# Shaping a minibinder against a SnoaL-like protein

The starting design is a helical minibinder of 94 residues, modelled against a SnoaL-like domain-containing protein from Streptosporangiaceae.

Starting design: SRRDVIERAIRALRKMGIRDVYDLPRERRKEFRAFLRELREILKENPESLSFDEILDLLERAFREAGFENIRLRRLARKALDIVRGIFEEAERR

Target: MSDYWSIKRRLAEAINNHDLHRVLEAFSPDAVVVSPSGVAEGREQIAWLYEQTFKSFPDYHLTTWFEAVGCQAPMMVEWTATGTHLGPLLLPDGRELQATGRPITIRGTCASFVEDGRIKTHREYYDQLELYTQLGMCLTEAGRAAA

Predicted starting complex, target first:
């Protein structure tokens, strides 16, 4: 039981120090991260995801609320992430949004399944529209870019 | 620059291997990612004397040689080529 809280705290600290090595230590070698950003399998893909986040937001900061909803697996937390868009951000359509200088504040939740003292499956839930509108983008109907 | 455009294409393909696989079974995800890796190697190792069109021809050849039988994989692989083409076309309009 205490291992779950120490793992989550250690991961949050690693993220906030932008310490990729320590971020990956929280995950099992074959861990899976499922999020609005996609499916990352294994430490190599997970590392790439965090690298991109730190590149786009060099001051990325995660505040986690370790308020448990059930003290058993999966470990559920709520979080807030802040940052400033100071590096390139690759969009799903292949475009690259150059640094806008805009601040972000996004909120979400995650669920983690721990095995053998490491995260095996990590699921993130957050609103991408909240993120993109803060960066100056807006929702458009399908097919508008095709014109 | 040409180097920057190539690097954008490489990053886009790497991101696609994470973002665009959520509805694929595990073995199909591995297949698709292997194909994307091949495309990235073609992008990394081409001489600077090749035009963007010539690079696209090499990528198209790799797509044909992969011979994906699964319709979803074929569609995703084509999308990968379309993304690179879009990046190259944007750079040439400049």
């Amino acid at each position: 039981m205490s291992d779950y809280w120490s793992i989550k705290r250690r991961l949050a600290e690693a993220i906030n120090n932008h310490d990729l090595h320590r971020v990956l230590e929280a995950f099992s070698p074959d861990a899976v991260v499922v999020s609005p950003s996609g499916v990352a399998e294994g430490r190599e893909q997970i590392a790439w995801l965090y690298e991109q986040t730190f590149k786009s937001f060099p001051d990325y900061h995660l505040t986690t609320w370790f308020e448990a909803v059930g003290c058993q697996a999966p470990m559920m937390v709520e979080w807030t992430a802040t940052g400033t868009h100071l590096g390139p951000l690759l969009l799903p359509d292949g475009r690259e949004l150059q640094a806008t200088g805009r601040p972000i504040t996004i909120r979400g939740t995650c669920a983690s399944f721990v095995e053998d003292g490491r995260i095996k499956t990590h699921r993130e839930y957050y609103d991408q529209l909240e993120l993109y509108t803060q960066l100056g983008m807006c929702l458009t109907e399908a097919g508008r870019a095709a014109a | 620059s040409r180097r920057d455009v190539i690097e954008r294409a490489i990053r886009a393909l790497r991101k696609m291997g994470i973002r665009d696989v959520y509805d694929l079974p595990r073995e199909r995800r591995k297949e698709f990612r292997a194909f994307l890796r091949e495309l990235r190697e073609i992008l990394k190792e081409n001489p600077e004397s090749l035009s963007f069109d010539e690079i696209l021809d090499l990528l198209e050849r790799a797509f044909r040689e992969a011979g994906f039988e699964n319709i979803r994989l074929r569609r995703l692989a084509r999308k990968a080529l379309d993304i690179v083409r879009g990046i190259f076309e944007e750079a040439e309009r400049r």

The binder's first helix lies across target Trp48 and Leu90 and pairs arginines with target Glu96. Its second helix reaches target Glu41, and its fourth meets target Gly94. All structures and binding effects described here are computed predictions, not measurements.

Each step mutates the parent sequence, meaning the best binder so far, and is compared with it.

## The first helix and its neighbors

Problem 1. What does Lys15→Arg/Arg29→Gly do?

Solution. Predicted binding is reduced. In the parent, Lys15 rests against target Trp48 and Leu90, hydrogen-bonding to the latter's backbone, while Arg29 forms a salt bridge with target Glu41. The variant cannot be placed reliably. Glycine cannot keep that bridge and may loosen the second helix, though either mutation could be responsible.

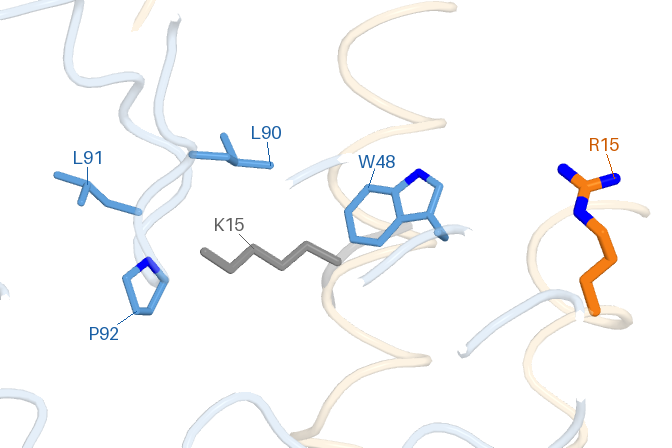
Lys15→Arg overlaid on the parent's pose near target Trp48 and Leu90, with the old side chain gray, the new one orange and target residues blue. The close-ups each come from a single predicted structure, whose polar contacts are dashed; some don't hold up in repeat predictions, and the text doesn't count them.

Problem 2. How does Arg8→Tyr/Val21→Ile fare?

Solution. The pair is predicted to be very harmful. Binder Arg8 pairs with target Glu96, and Val21, in a loop, only grazes target Val39. The new contacts are uncertain, but tyrosine may give up the charge attraction without supplying a replacement.

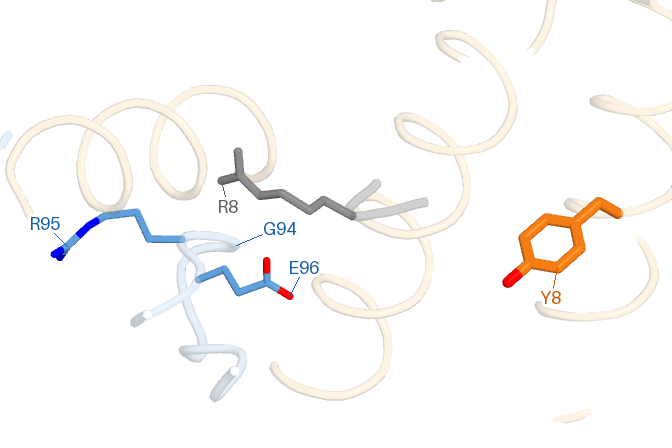
Arg8→Tyr overlaid on the parent's pose beside target Gly94, Arg95 and Glu96.

Problem 3. What follows from Lys15→Phe/Arg19→Leu/Ile87→Glu?

Solution. Predicted binding falls. Binder Lys15 and Arg19 donate hydrogen bonds to the target backbone at Leu90 and Pro36, which phenylalanine and leucine side chains cannot do. Glutamate also puts a charge where binder Ile87 meets target Gly94. Without a dependable pose, the cause stays open.

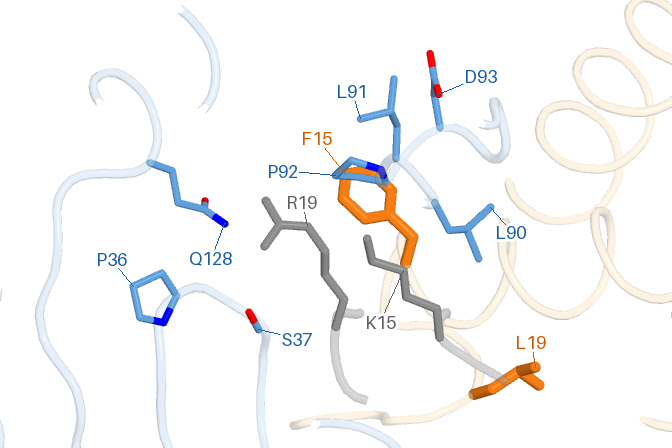
Lys15→Phe/Arg19→Leu overlaid on the parent's pose near target Pro36, Leu90 and Pro92.

Problem 4. What is the effect of Ala12→Ile/Arg19→Glu?

Solution. This step is predicted to be harmful, and its pose is uncertain. Binder Ala12 sits against target Leu90, where isoleucine may be too bulky. Glutamate, unlike binder Arg19, cannot donate a hydrogen bond to the backbone of target Pro36.

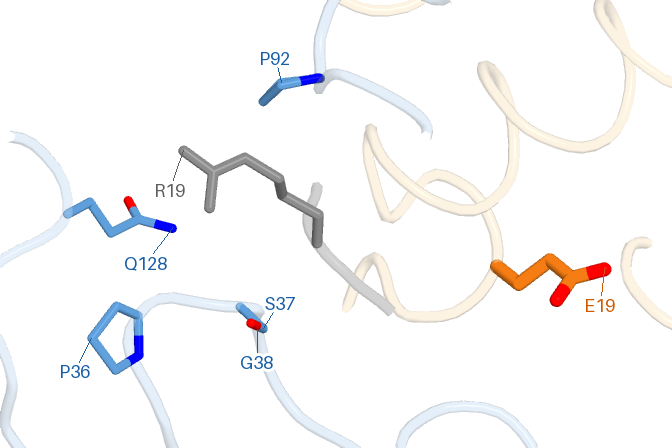
Arg19→Glu overlaid on the parent's pose near target Pro36 and Pro92.

Problem 5. How does Ala12→Gly/Arg14→Phe/Arg29→Leu compare?

Solution. Predicted binding is greatly reduced. In the parent, these positions meet target Leu90, Trp48 and Glu41, respectively. No reliable pose emerges, but glycine may destabilize the first helix, and removing two positive charges probably suits this acidic surface poorly.

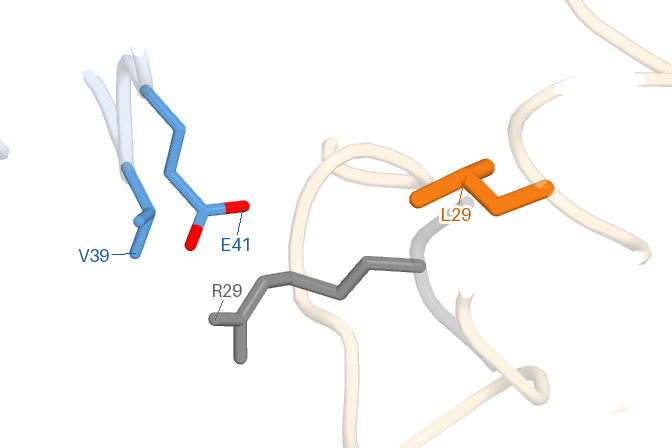
Arg29→Leu overlaid on the parent's pose beside target Val39 and Glu41.

## Around target Glu96

Problem 6. What does Arg8→His/Gly86→Arg do?

Solution. Predicted binding is greatly improved, and this becomes the parent sequence. Binder His8 gives up the salt bridge to target Glu96, but lies against target Arg95 and Glu96 and hydrogen-bonds to the backbone of target Gly94. Binder Arg86 bonds to the backbone of target Asp93, where glycine had no lasting contact. Holding this stretch from two helices may explain the gain, even though binder Lys15 loses its hydrogen bond. Neither mutation can be credited alone.

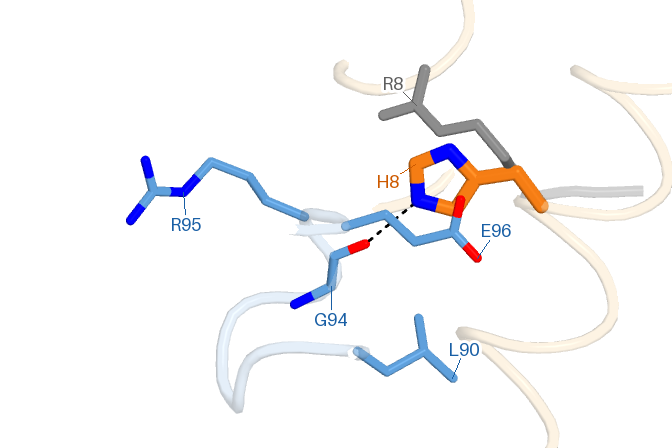
Arg8→His beside target Gly94, Arg95 and Glu96.

Problem 7. What happens with His8→Glu/Arg11→His?

Solution. A large loss of binding is predicted. The step replaces the histidine bonded to target Gly94 and the arginine paired with target Glu96. The variant's placement is unresolved, but binder Glu8 would plausibly repel that target glutamate.

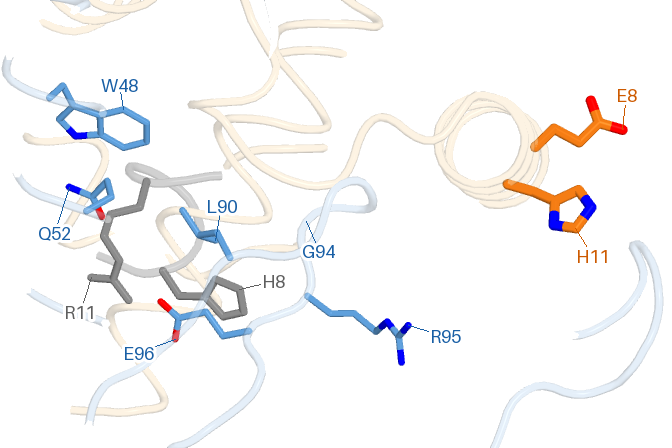
His8→Glu/Arg11→His overlaid on the parent's pose near target Gly94 and Glu96.

Problem 8. How does Arg11→Ile/Arg14→Glu fare?

Solution. It is predicted to be very harmful. In the parent, Arg11 bridges to target Glu96, while Arg14 bridges to target Glu44 and leans on target Trp48. Neither replacement can pair with an acid, and glutamate may add repulsion, although no trustworthy pose confirms this.

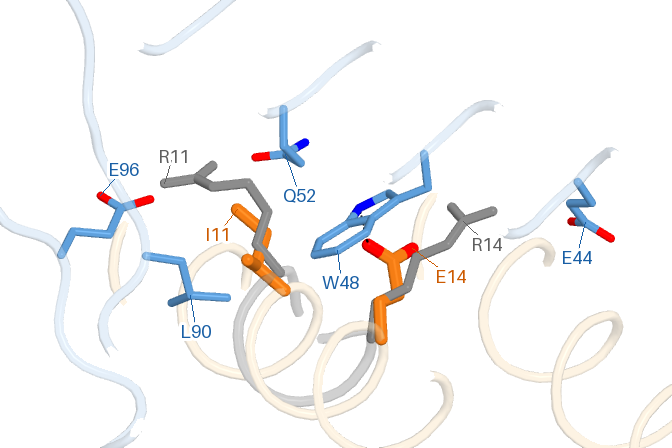
Arg11→Ile/Arg14→Glu with target Glu44, Trp48 and Glu96.

## The target strand around Val39

Problem 9. What follows from Ile18→Thr/Tyr22→Trp?

Solution. Predicted binding drops sharply. Binder Ile18 nestles between the target's Gly38–Ala40 strand and the helix bearing Trp48 and Leu49, with a backbone hydrogen bond to target Val39. Binder Tyr22 covers target Val34 and Val39. In the variant the pose shifts, neither new residue holds a contact, and binder Arg19 leaves target Ser37. Threonine may be too small and polar for this site, though tryptophan's bulk could also contribute.

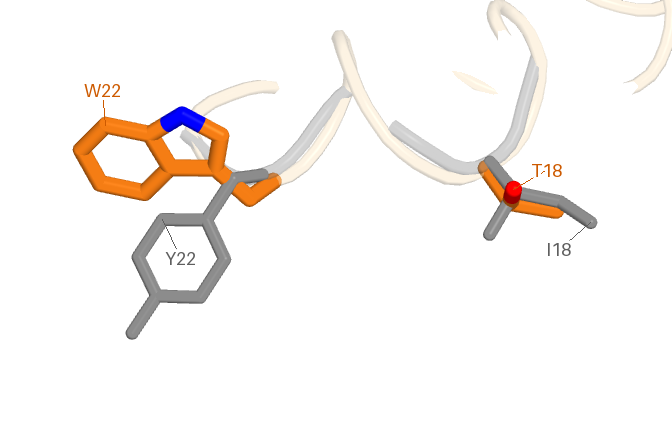
Ile18→Thr/Tyr22→Trp with the parent overlaid on the new pose and no target residue near enough to draw.

Problem 10. What is the effect of Val21→Ile/Arg29→Val/Glu90→Arg?

Solution. Predicted binding is greatly reduced, with no dependable pose. Binder Val21 and Glu90 only brush target Val39 and Arg95, respectively. Losing the bridge from binder Arg29 to target Glu41 is a plausible cause, consistent with steps 1 and 5.

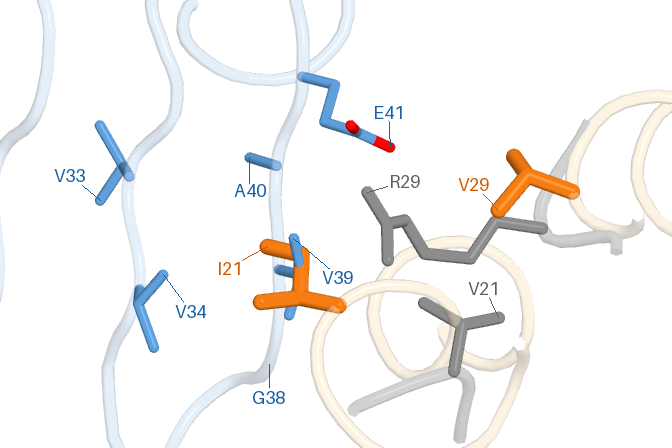
Val21→Ile/Arg29→Val overlaid on the parent's pose near target Val39 and Glu41.

Problem 11. How does Ala12→Val/Ile18→Val compare?

Solution. These mutations are predicted to be very harmful. One adds bulk where binder Ala12 skims target Leu90 and Gly94, and the other shortens the isoleucine that reaches target Trp48 and Leu49. The new contacts are unclear, but the fit may be sensitive to size at either position.

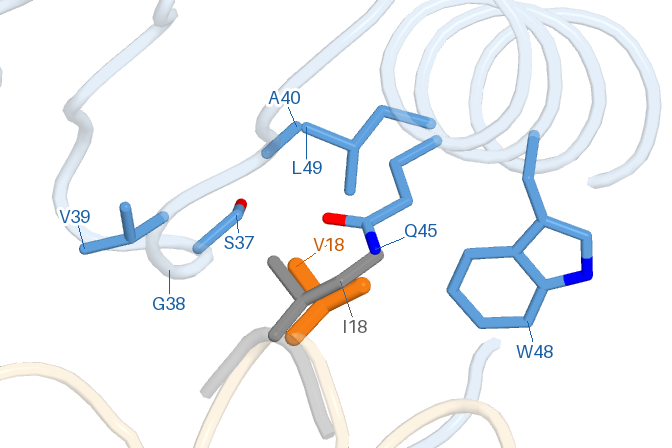
Ile18→Val with target Val39, Trp48 and Leu49.

## Target Trp48, Leu90 and the surrounding rim

Problem 12. What does Lys15→Leu/Pro47→Ile do?

Solution. Predicted binding is improved, and both mutations are carried forward. Binder Leu15 touches target Trp48 and Leu90 just as lysine did. Since lysine had already lost its hydrogen bond, leucine may cover this nonpolar patch without the cost of burying a charge. Binder Ala12 and Arg86 gain contact with target Gly94 and Arg95, respectively, while binder Arg19 loses target Ser37. Binder position 47 has no lasting target contact before or after, so any contribution is probably indirect.

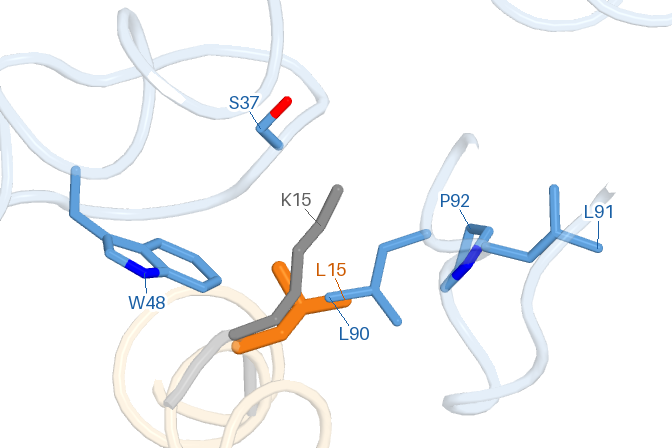
Lys15→Leu beside target Trp48 and Leu90.

Problem 13. What happens with Met16→Gln/Arg19→Ser/Tyr22→Lys?

Solution. The trio is predicted to be helpful and joins the parent sequence. Binder Arg19 had bonded to the backbone of target Pro36 and touched target Pro92, whereas serine merely grazes target Ser37 and Gly38. Binder Lys22 takes over that bond and lies against target Gly38, replacing tyrosine's contact with target Val39. Binder position 16 makes no lasting contact, and binder Arg86 and Glu90 lose their interactions with target Arg95. The handover may explain why Arg19 is dispensable here, but the contacts do not clearly explain the net gain.

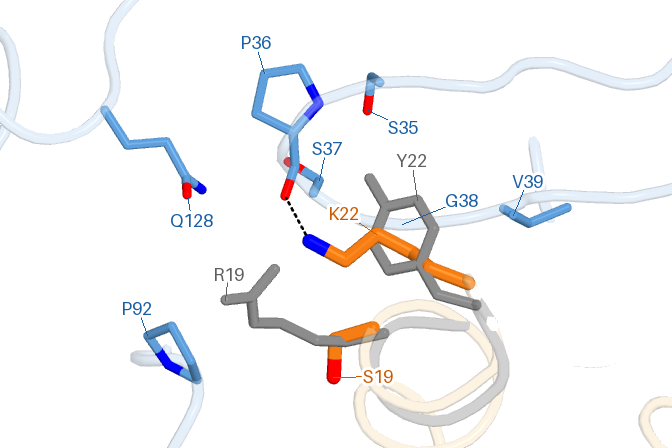
Arg19→Ser/Tyr22→Lys near target Pro36, Ser37 and Gly38.

Problem 14. How does Arg11→Met/Arg14→Tyr/Leu15→Asn fare?

Solution. Predicted binding falls steeply, and the variant cannot be placed with confidence. The arginines that bridge to target Glu96 and Glu44 are gone, and a polar amide replaces the leucine against target Trp48 and Leu90. Any of these could contribute.

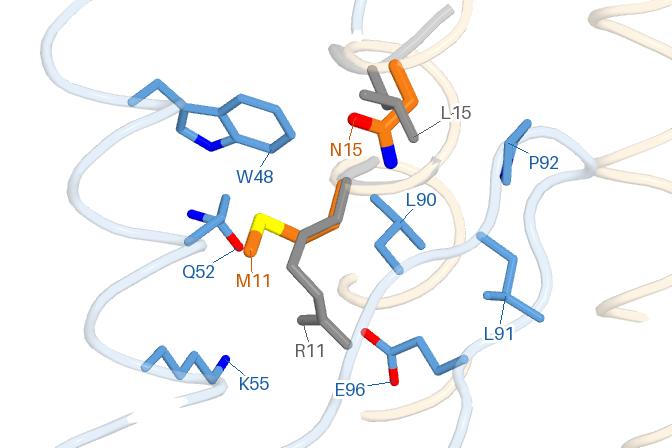
Arg11→Met/Leu15→Asn overlaid on the parent's pose near target Trp48, Leu90 and Glu96.

Problem 15. What follows from Ile87→Leu/Arg94→Gln?

Solution. The pair is predicted to be very harmful, and the binder adopts a different pose. Binder Ile87 only brushes target Gly94, while binder Arg94 and both replacements have no persistent contact. These contacts do not explain so large an effect.

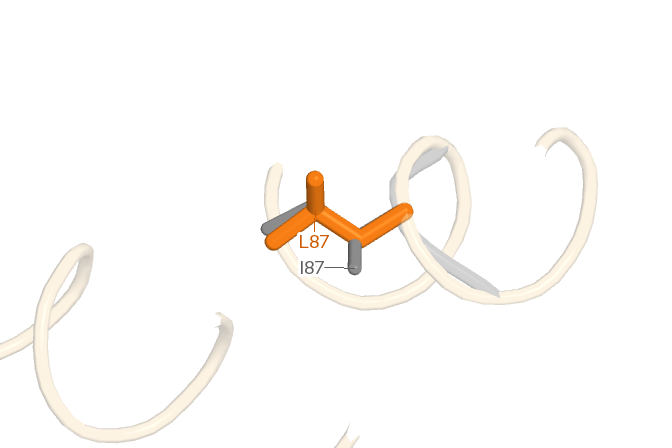
Ile87→Leu with the parent overlaid on the new pose and no target residue near enough to draw.

Problem 16. What is the effect of Arg14→Lys/Asp20→Ser?

Solution. Predicted binding is essentially unchanged, so the parent sequence stays. Binder Lys14 keeps arginine's bridge to target Glu44 and its contact with target Trp48, suggesting that either long, positive side chain serves. Binder position 20 remains without a lasting contact. A new hydrogen bond from binder Gln16 to the backbone of target Pro92 brings no evident net benefit.

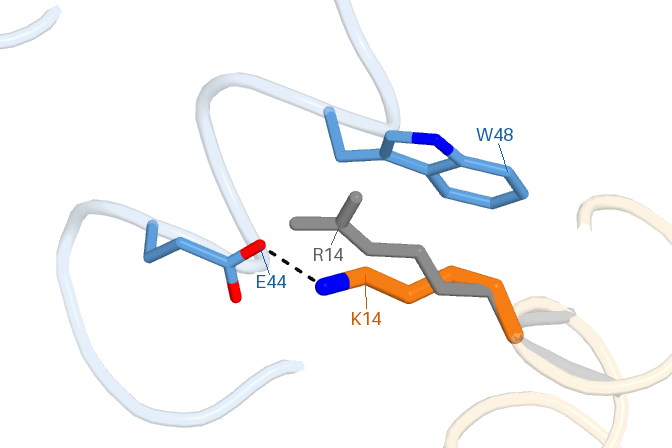
Arg14→Lys beside target Glu44 and Trp48.

## The whole interface

The best design comes from step 13 and carries Arg8→His/Lys15→Leu/Met16→Gln/Arg19→Ser/Tyr22→Lys/Pro47→Ile/Gly86→Arg. Its interface is modelled with confidence, and its predicted binding is greatly improved over the start.

Final design: SRRDVIEHAIRALRLQGISDVKDLPRERRKEFRAFLRELREILKENIESLSFDEILDLLERAFREAGFENIRLRRLARKALDIVRRIFEEAERR

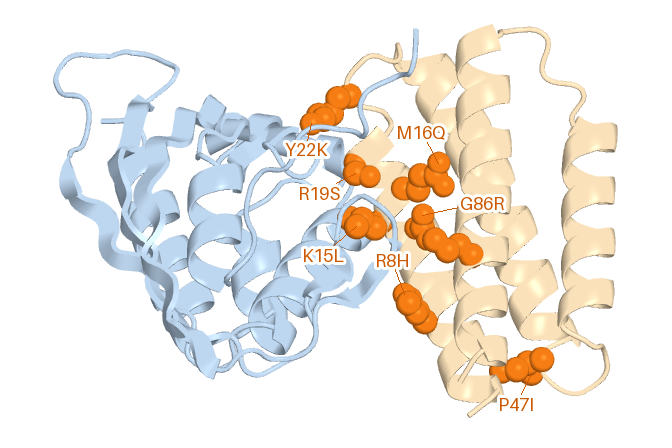
The final complex, with the target pale blue, the binder pale orange and side chains that differ from the start as orange spheres.

The predictions favor a nonpolar center, with binder Leu15 and Ile18 against target Trp48 and its neighbors, and alanine at binder position 12. Around it they favor positive side chains facing the target's acids: Arg11 for target Glu96, arginine or lysine at 14 for target Glu44, and Arg26, Arg29 and Arg33 for target Glu41. They also favor hydrogen bonds from binder His8, Lys22 and Arg86 to the target backbone at Gly94, Pro36 and Asp93, respectively.

Because every step combines mutations, preferences at single positions remain inferences. With that caution, the predictions argue against removing the binder's positive charge at 11, 14 or 29, placing acids at 8 or 14, resizing Ala12, shortening Ile18, or making the center more polar.